Biochemist: The target is an HTH marR-type domain-containing protein from bacteria: MGTRGVTTAGTSLTGSLTRAARAVAARVEQVLAKEGLTLDQWLVLDALSGKGGLAMADLADRTLATAPTLTRVVDKLVTTAQAYREVDAADRRRVLVHLSARGRATYRRVATKVSEVEAGLAVPDDVLVALRGLGD

The starting design is an 86-residue minibinder: GEEEIKRLVRRIFRILKRIIKRPFRIMKRLRRYYKRRGGGSRIYQRLLRDFFAFVEAVYRFARRNMDIDDEDLEFLDGIYDDLEAD

Predicted starting complex, target first:
């Protein structure tokens, strides 16, 4: 009668994922604090790390931030010269947010440190694939 | 026509990359000087800020006017990585 998995009766998938997300975020925030970044700032940098810019709606979807929070974070990144806004050449009604070259440098430096923390969690690859599948 | 314009844009970018290289070497020498003297020079920090603004302009020129490839992106990113190292 002693299997720990069974004795956690009442632990839901939602509860388990929420607790895991908080634990991971707390560890990442420790690294980010040394770099002067909040988690929200990091998530925006990470979302922008591809080659293209993103509209605010796309950033909101990727970061799961509320619109007021996202506006405040993007404004801070612009003020610190890590991001900029530019009209989309393909659709002049759209404004895209891009990383500046400075923002790209910040992202690369910090991403290495975050990756080291995440690697230390030793999450098996098949678990990561499963989690990505749930987010689709 | 359109192909000629693409060639001219690539030529401008090659010139811009060449122009960056000597100031980049000078900035590295200034960084070493700054480190030996205990750091904190306001003159160095102003020069670095202005140099990065120039590199940023080159980056945005390339992003707007050409398909920047991985090699060119690595060149520009490498300048930031080198001078921000410490």
């Amino acid at each position: 009668m002693g299997t720990r998995g069974v004795t956690t009766a009442g632990t839901s998938l939602t509860g388990s994922l929420t607790r895991a997300a908080r634990a991971v975020a707390a560890r990442v925030e420790q690294v980010l604090a040394k770099e002067g970044l909040t988690l929200d700032q990091w998530l925006v940098l990470d979302a922008l790390s591809g080659k293209g810019g993103l509209a605010m709606a796309d950033l909101a979807d990727r970061t799961l931030a509320t619109a007021p929070t996202l506006t405040r974070v993007v404004d801070k990144l612009v003020t610190t010269a890590q991001a900029y806004r530019e009209v989309d050449a393909a659709d002049r009604r759209r404004v895209l947010v891009h990383l500046s070259a400075r923002g790209r440098a910040t992202y690369r430096r910090v991403a290495t440190k975050v990756s080291e923390v995440e690697a230390g969690l030793a999450v098996p690859d098949d678990v990561l694939v499963a989690l990505r599948g749930l987010g689709d | 026509g359109e192909e000629e314009i693409k060639r001219l844009v690539r030529r401008i970018f090659r010139i811009l990359k060449r122009i960056i290289k000597r100031p980049f070497r000078i900035m590295k020498r200034l960084r070493r000087y700054y480190k030996r003297r205990g750091g904190g020079s306001r003159i160095y920090q102003r020069l670095l800020r202005d140099f990065f603004a120039f590199v940023e302009a080159v980056y945005r020129f390339a992003r707007r006017n050409m398909d920047i490839d991985d090699e060119d992106l690595e060149f520009l990113d490498g300048i930031y990585d080198d001078l921000e190292a410490d």

Where do they meet?

Structural biologist: The binder's second and third helices cover a target helix where small A101 and A105 lie among positively charged R102, R104 and R108. Nearby, the target offers Y84 and E86 on a strand, and K51 and S100 in loops. Every structure and binding effect we discuss is a computed prediction, with no experiment behind it.

Biochemist: Would ordering R31K/E74D give me a better binder than the start?

Structural biologist: Yes, a better one is predicted, and it becomes the current lead. On binder helix 3, E74 has no steady partner, whereas the shorter D74 forms a salt bridge with target R108. Position 31, on helix 1, makes no lasting contact either way. The bridge is a plausible explanation, though the changes come together.

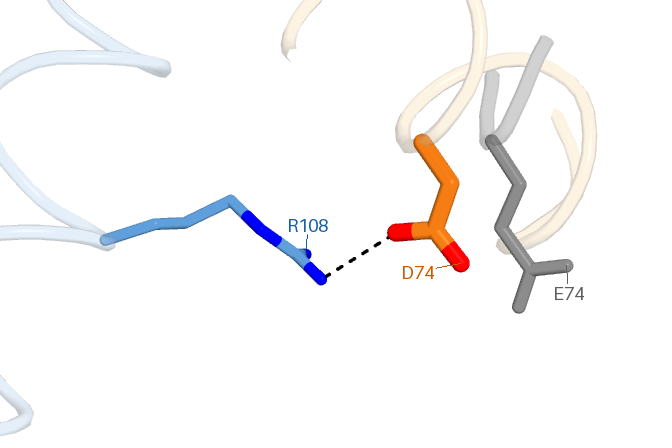
E74D beside target R108, with the old side chain gray, the new one orange and target residues blue. These views use one predicted model apiece and draw its polar contacts as dashes; the text goes by what most predictions agree on, which may be fewer bonds.

Biochemist: Is R60K/R63Y likely to hurt the interaction?

Structural biologist: Yes, it is expected to hurt badly. In the current lead's helix 2, R60 rests against target Y84, while R63 hydrogen-bonds to Y84, pairs with E86 and lies against H98. The variant has no reliable placement, so its contacts are unknown.

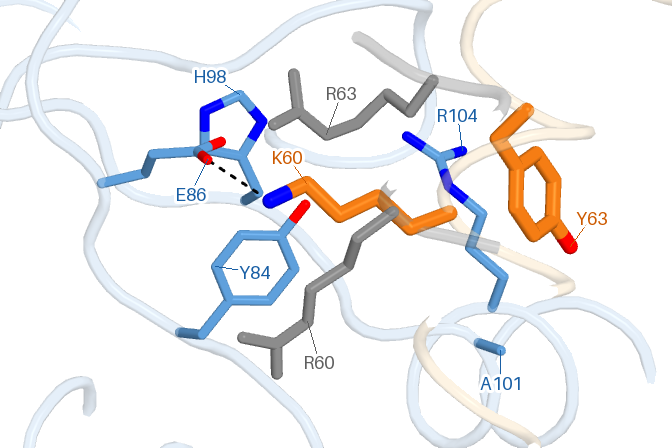
R60K/R63Y near target Y84, E86 and H98.

Biochemist: Is D69S/Y80F/D81E tighter or looser than the current lead?

Structural biologist: Tighter, by prediction, and all these changes carry forward. On binder helix 3, F80 covers target A101, R102 and A105 just as tyrosine does, so the hydroxyl seems dispensable. E81 brushes target R108 as well as A105, and loop position 69 stays unengaged. These similar contacts leave the gain unexplained.

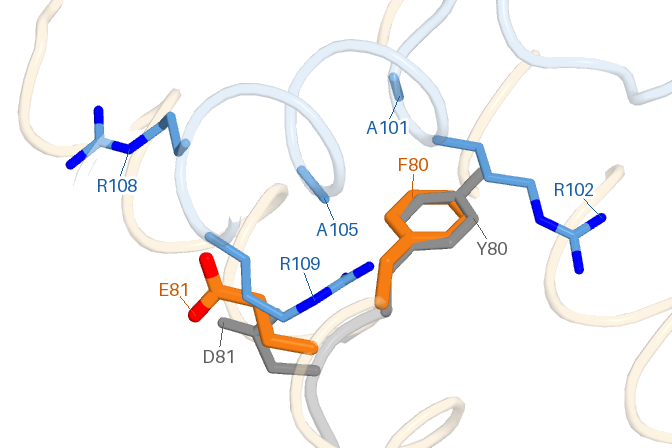
Y80F/D81E near target A101, R102, A105 and R108.

Biochemist: Does D77V/E84D undermine what the current lead does well?

Structural biologist: No, it builds on it with a large predicted gain and becomes the current lead. On helix 3, V77 gives up aspartate's salt bridges to target R104 and R108 and nestles against those residues and A105. Valine may suit the nonpolar surface formed by alanine and the arginine stems. Binder D84 keeps the bridge to target R102, and Y59 gains a hydrogen bond to R104, although L73 and F80 lose some packing. Neither change can take sole credit.

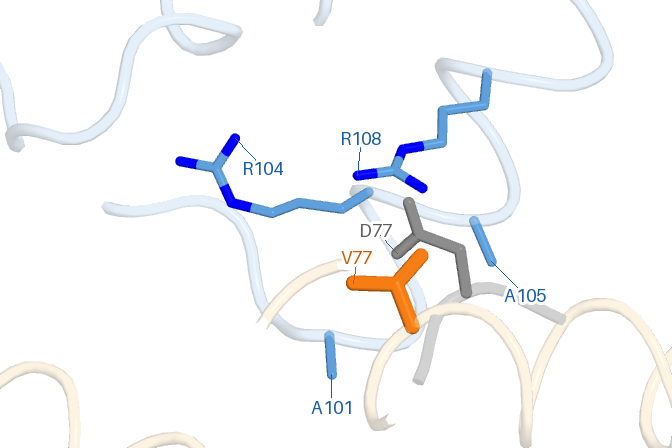
D77V among target A101, R104, A105 and R108.

Biochemist: Would R60F/I68L be a better binder to order?

Structural biologist: No, it is predicted to be worse. Binder F60 still meets target Y84, but loop residue 68 loses its faint touch on K51. Binder Y59 also stops packing against target R104, which may contribute.

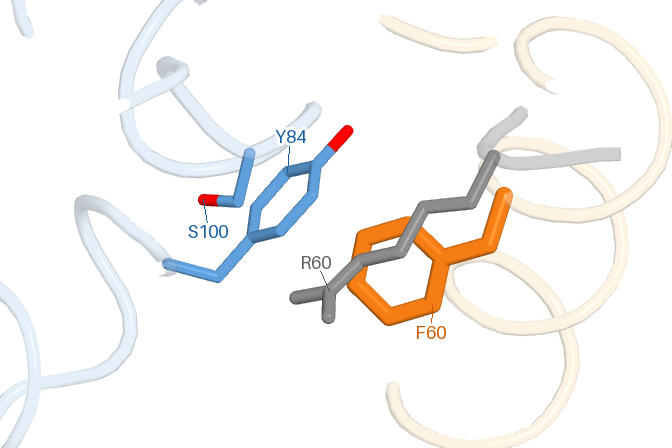
R60F beside target Y84 and S100.

Biochemist: Could you tell me whether D70S/L73K/F80L is likely to hurt?

Structural biologist: Yes, severely in the prediction, and no dependable binding arrangement emerges. Along helix 3, it removes the charge that pairs D70 with target K51, puts a positive charge where L73 grazes R104 and R108, and replaces the ring over A101 and R102. Poorer charge matching is one possible cause.

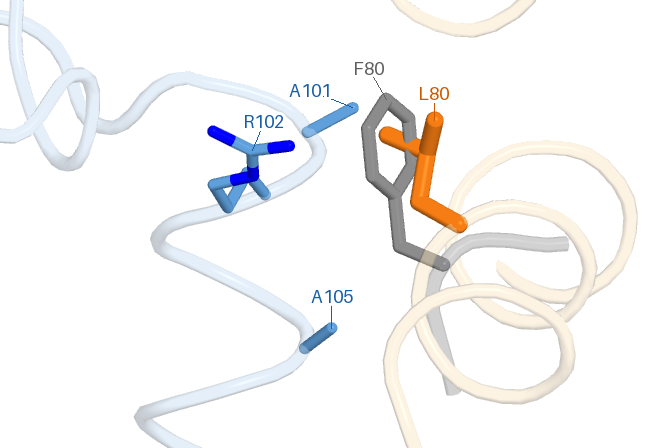
F80L, overlaid on the earlier design's pose, with target A101, R102 and A105.

Biochemist: Does E56K/V77M/F80Y bind more tightly or more loosely?

Structural biologist: Far more loosely, as modelled, without a convincing docked position. The current lead's E56, on helix 2, sits against target S100 and A101 and accepts a hydrogen bond from the A101 backbone. Lysine's side chain cannot do that, and methionine may crowd valine's spot. Earlier leads accommodate Y80, making it a less likely cause.

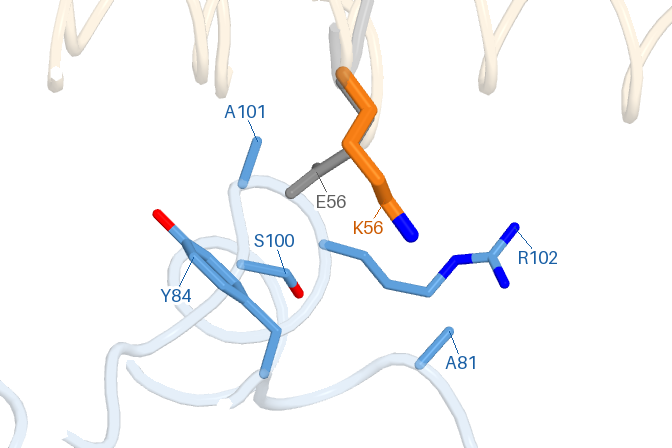
E56K, overlaid on the earlier design's pose, with target S100, A101 and R102.

Biochemist: Does V77A/F80L undermine the current lead?

Structural biologist: Yes, predicted binding weakens. Binder A77 keeps target R104 and A105 but no longer reaches R108, while L80 still meets A101 and R102. Smaller side chains may fill this surface less well. Binder R63 also loses its bonds to target Y84 and E86.

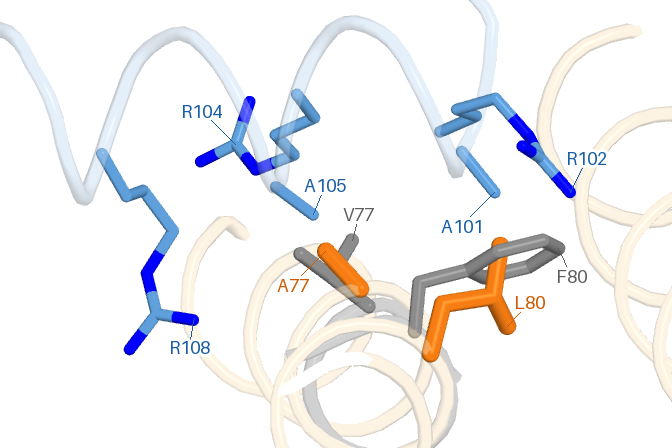
V77A/F80L against target A101, R102, R104, A105 and R108.

Biochemist: Would ordering Y59F/D74A/F80S get me a better binder?

Structural biologist: No, a far worse one is predicted. On helix 2, F59 keeps target S100 and A101 but loses tyrosine's packing and hydrogen bond with R104. Binder A74 cannot form the bridge to target R108, and S80 only skims the surface phenylalanine covers. Any of these losses could matter.

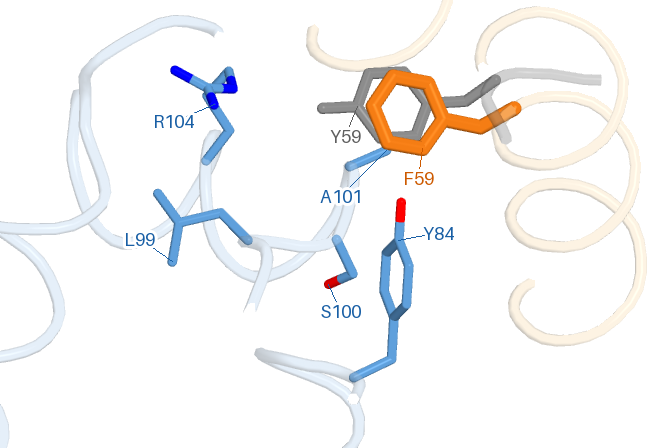
Y59F beside target S100, A101 and R104.

Biochemist: Is E56W/R63Y likely to harm the interaction?

Structural biologist: Yes, the expected harm is large, and the variant cannot be placed with confidence. It removes both the carboxylate that bonds to the target's A101 backbone and the arginine that engages Y84, E86 and H98. Bulky rings probably substitute poorly for those polar groups.

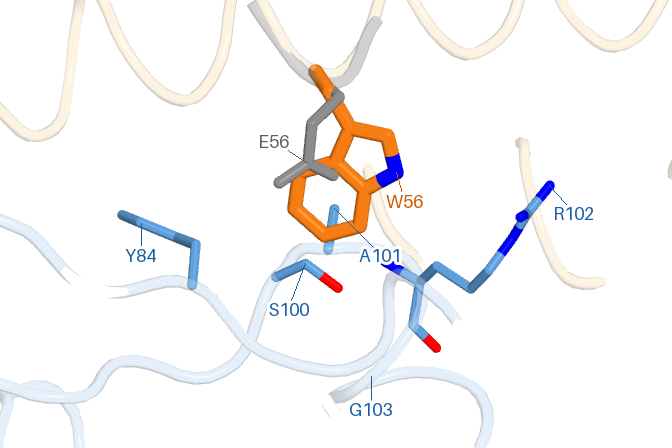
E56W, overlaid on the earlier design's pose, with target S100, A101 and R102.

Biochemist: Is I68F/F80E a tighter or a looser binder?

Structural biologist: Much looser, by prediction. Binder E80 stays against target A101 and R102 and even adds a salt bridge to R102. However, F68 finds no steady partner, and binder R63 leaves target Y84, E86 and H98. An added charge pair need not improve the whole interface.

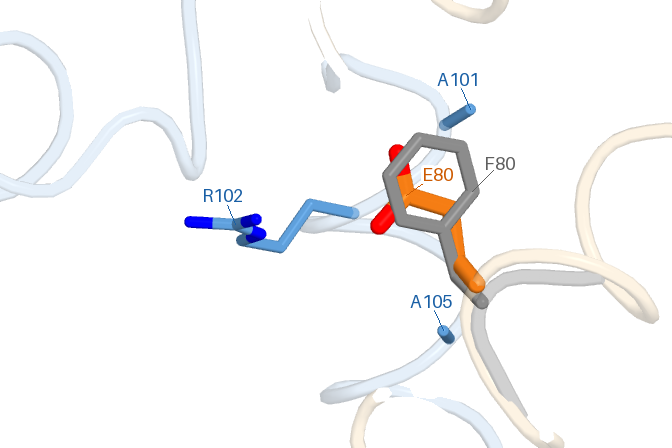
F80E beside target A101, R102 and A105.

Biochemist: Does R64H/D74E undercut what already works?

Structural biologist: Yes, computed binding is weaker. On helix 2, H64 trades arginine's salt bridge with target E86 for hydrogen bonds to Y84 and E86, and also packs against H98. Binder R63 loses those same partners, suggesting that the neighbours compete. E74 retains the bridge to target R108 here.

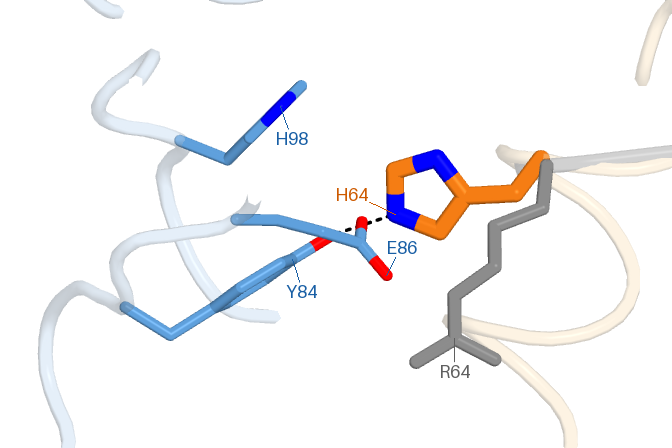
R64H near target Y84, E86 and H98.

Biochemist: Would I get a better binder with Y59Q/R60W?

Structural biologist: No, a much worse one, as modelled. Binder Q59 bonds to the target's A101 backbone but loses R104, and W60 fails to keep arginine's contact with Y84. The binder shifts, and its E56 comes away from target S100 and A101, so the original pair may help position helix 2.

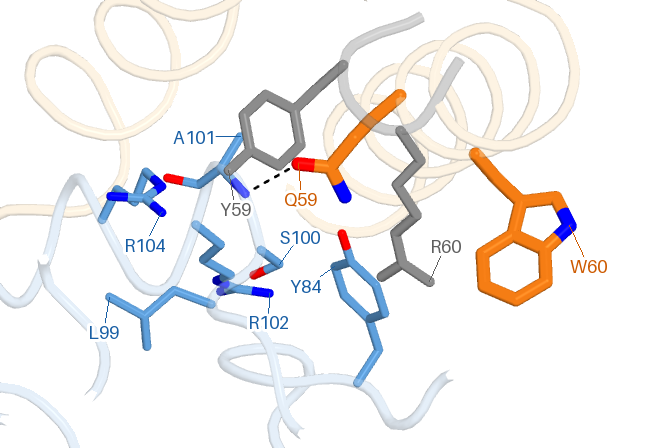
Y59Q/R60W near target Y84, S100, A101 and R104.

Biochemist: Should I expect R64Y/L73Y to hurt?

Structural biologist: Yes, it is predicted to hurt. Binder Y73 meets target R104 more fully than leucine does, but Y59 loses its packing there. Binder Y64 only grazes target E86, so the missing salt bridge may also count.

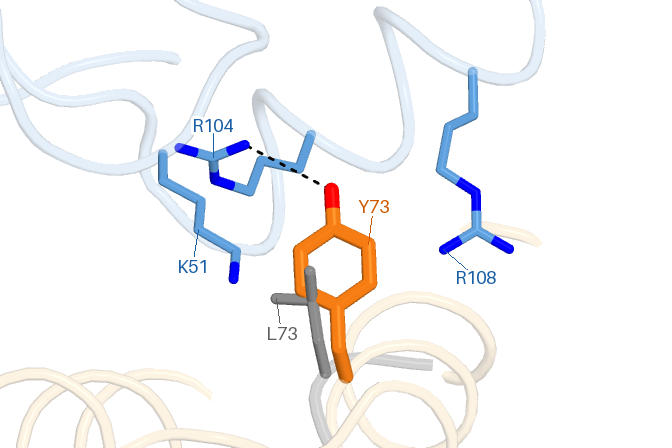
L73Y near target K51, R104 and R108.

Biochemist: Relative to the current lead, is R60I/R63Y/L73Q tighter or looser?

Structural biologist: Looser, in the prediction. Binder I60 keeps target Y84, while Y63 leaves the strand residues for G52. Q73 settles against target R104, and binder Y59 again loses its packing there. This variant still docks, so R63Y does not invariably prevent a defined complex.

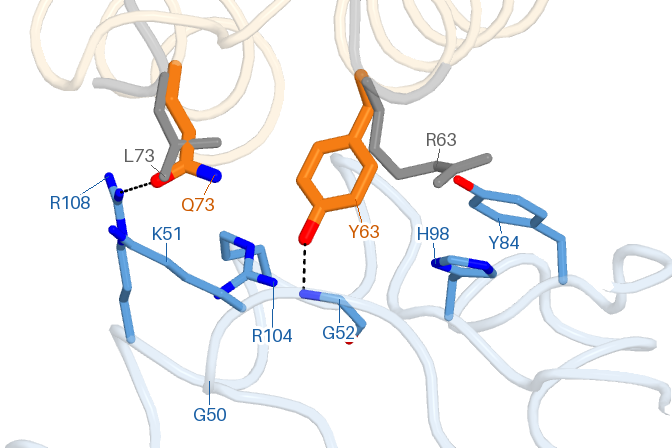
R63Y/L73Q near target G52, Y84, H98 and R104.

Biochemist: Does Y59D/F80Q undermine the current lead's strengths?

Structural biologist: Yes, predicted binding falls sharply, with no trustworthy arrangement on the target. Binder Y59 and F80 both lie against target A101, reaching R104 and R102 respectively. Smaller polar side chains probably cannot replace those broad rings.

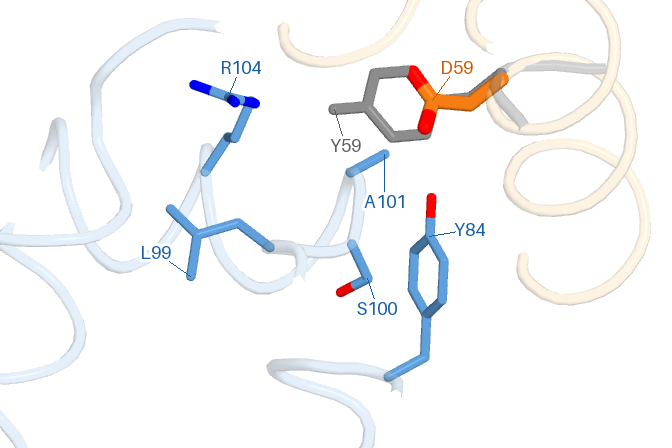
Y59D, overlaid on the earlier design's pose, with target S100, A101 and R104.

Biochemist: Which design comes out best overall?

Structural biologist: The one carrying R31K/D69S/E74D/D77V/Y80F/D81E/E84D, which is predicted to bind far better than the start: GEEEIKRLVRRIFRILKRIIKRPFRIMKRLKRYYKRRGGGSRIYQRLLRDFFAFVEAVYRFARRNMDISDEDLDFLVGIFEDLDAD

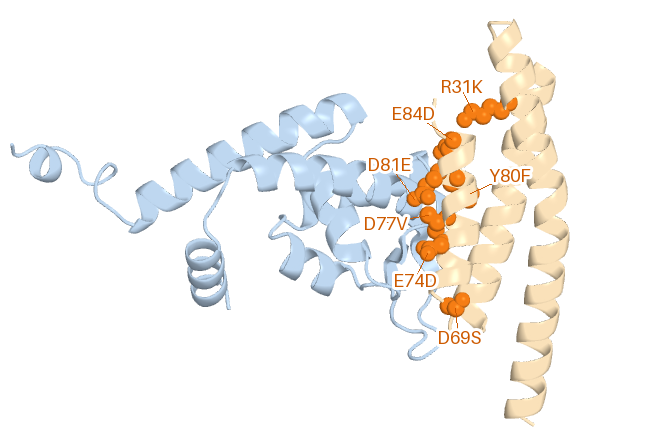
The final complex, with the target pale blue, the binder pale orange and side chains that differ from the start as orange spheres.

Biochemist: What does this target want from a binder?

Structural biologist: The predictions favor a nonpolar centre bordered by matched charges, though grouped changes make each preference an inference. Over the target helix, they favor compact valine at binder position 77, phenylalanine at 80, and tyrosine at 59 for packing and a hydrogen bond to R104. Around these, binder aspartates 70, 74 and 84 pair with target K51, R108 and R102, while glutamate 56 holds the A101 backbone. Arginines at binder positions 60, 63 and 64 suit the target's Y84, E86 and H98 patch.

They disfavor variants that put lysine or tryptophan at 56, replace the rings at 59 or 80 with small or polar groups, or swap out those arginines. They also argue against extra contacts at 64 or 73 that come at the expense of the binder's R63 or Y59.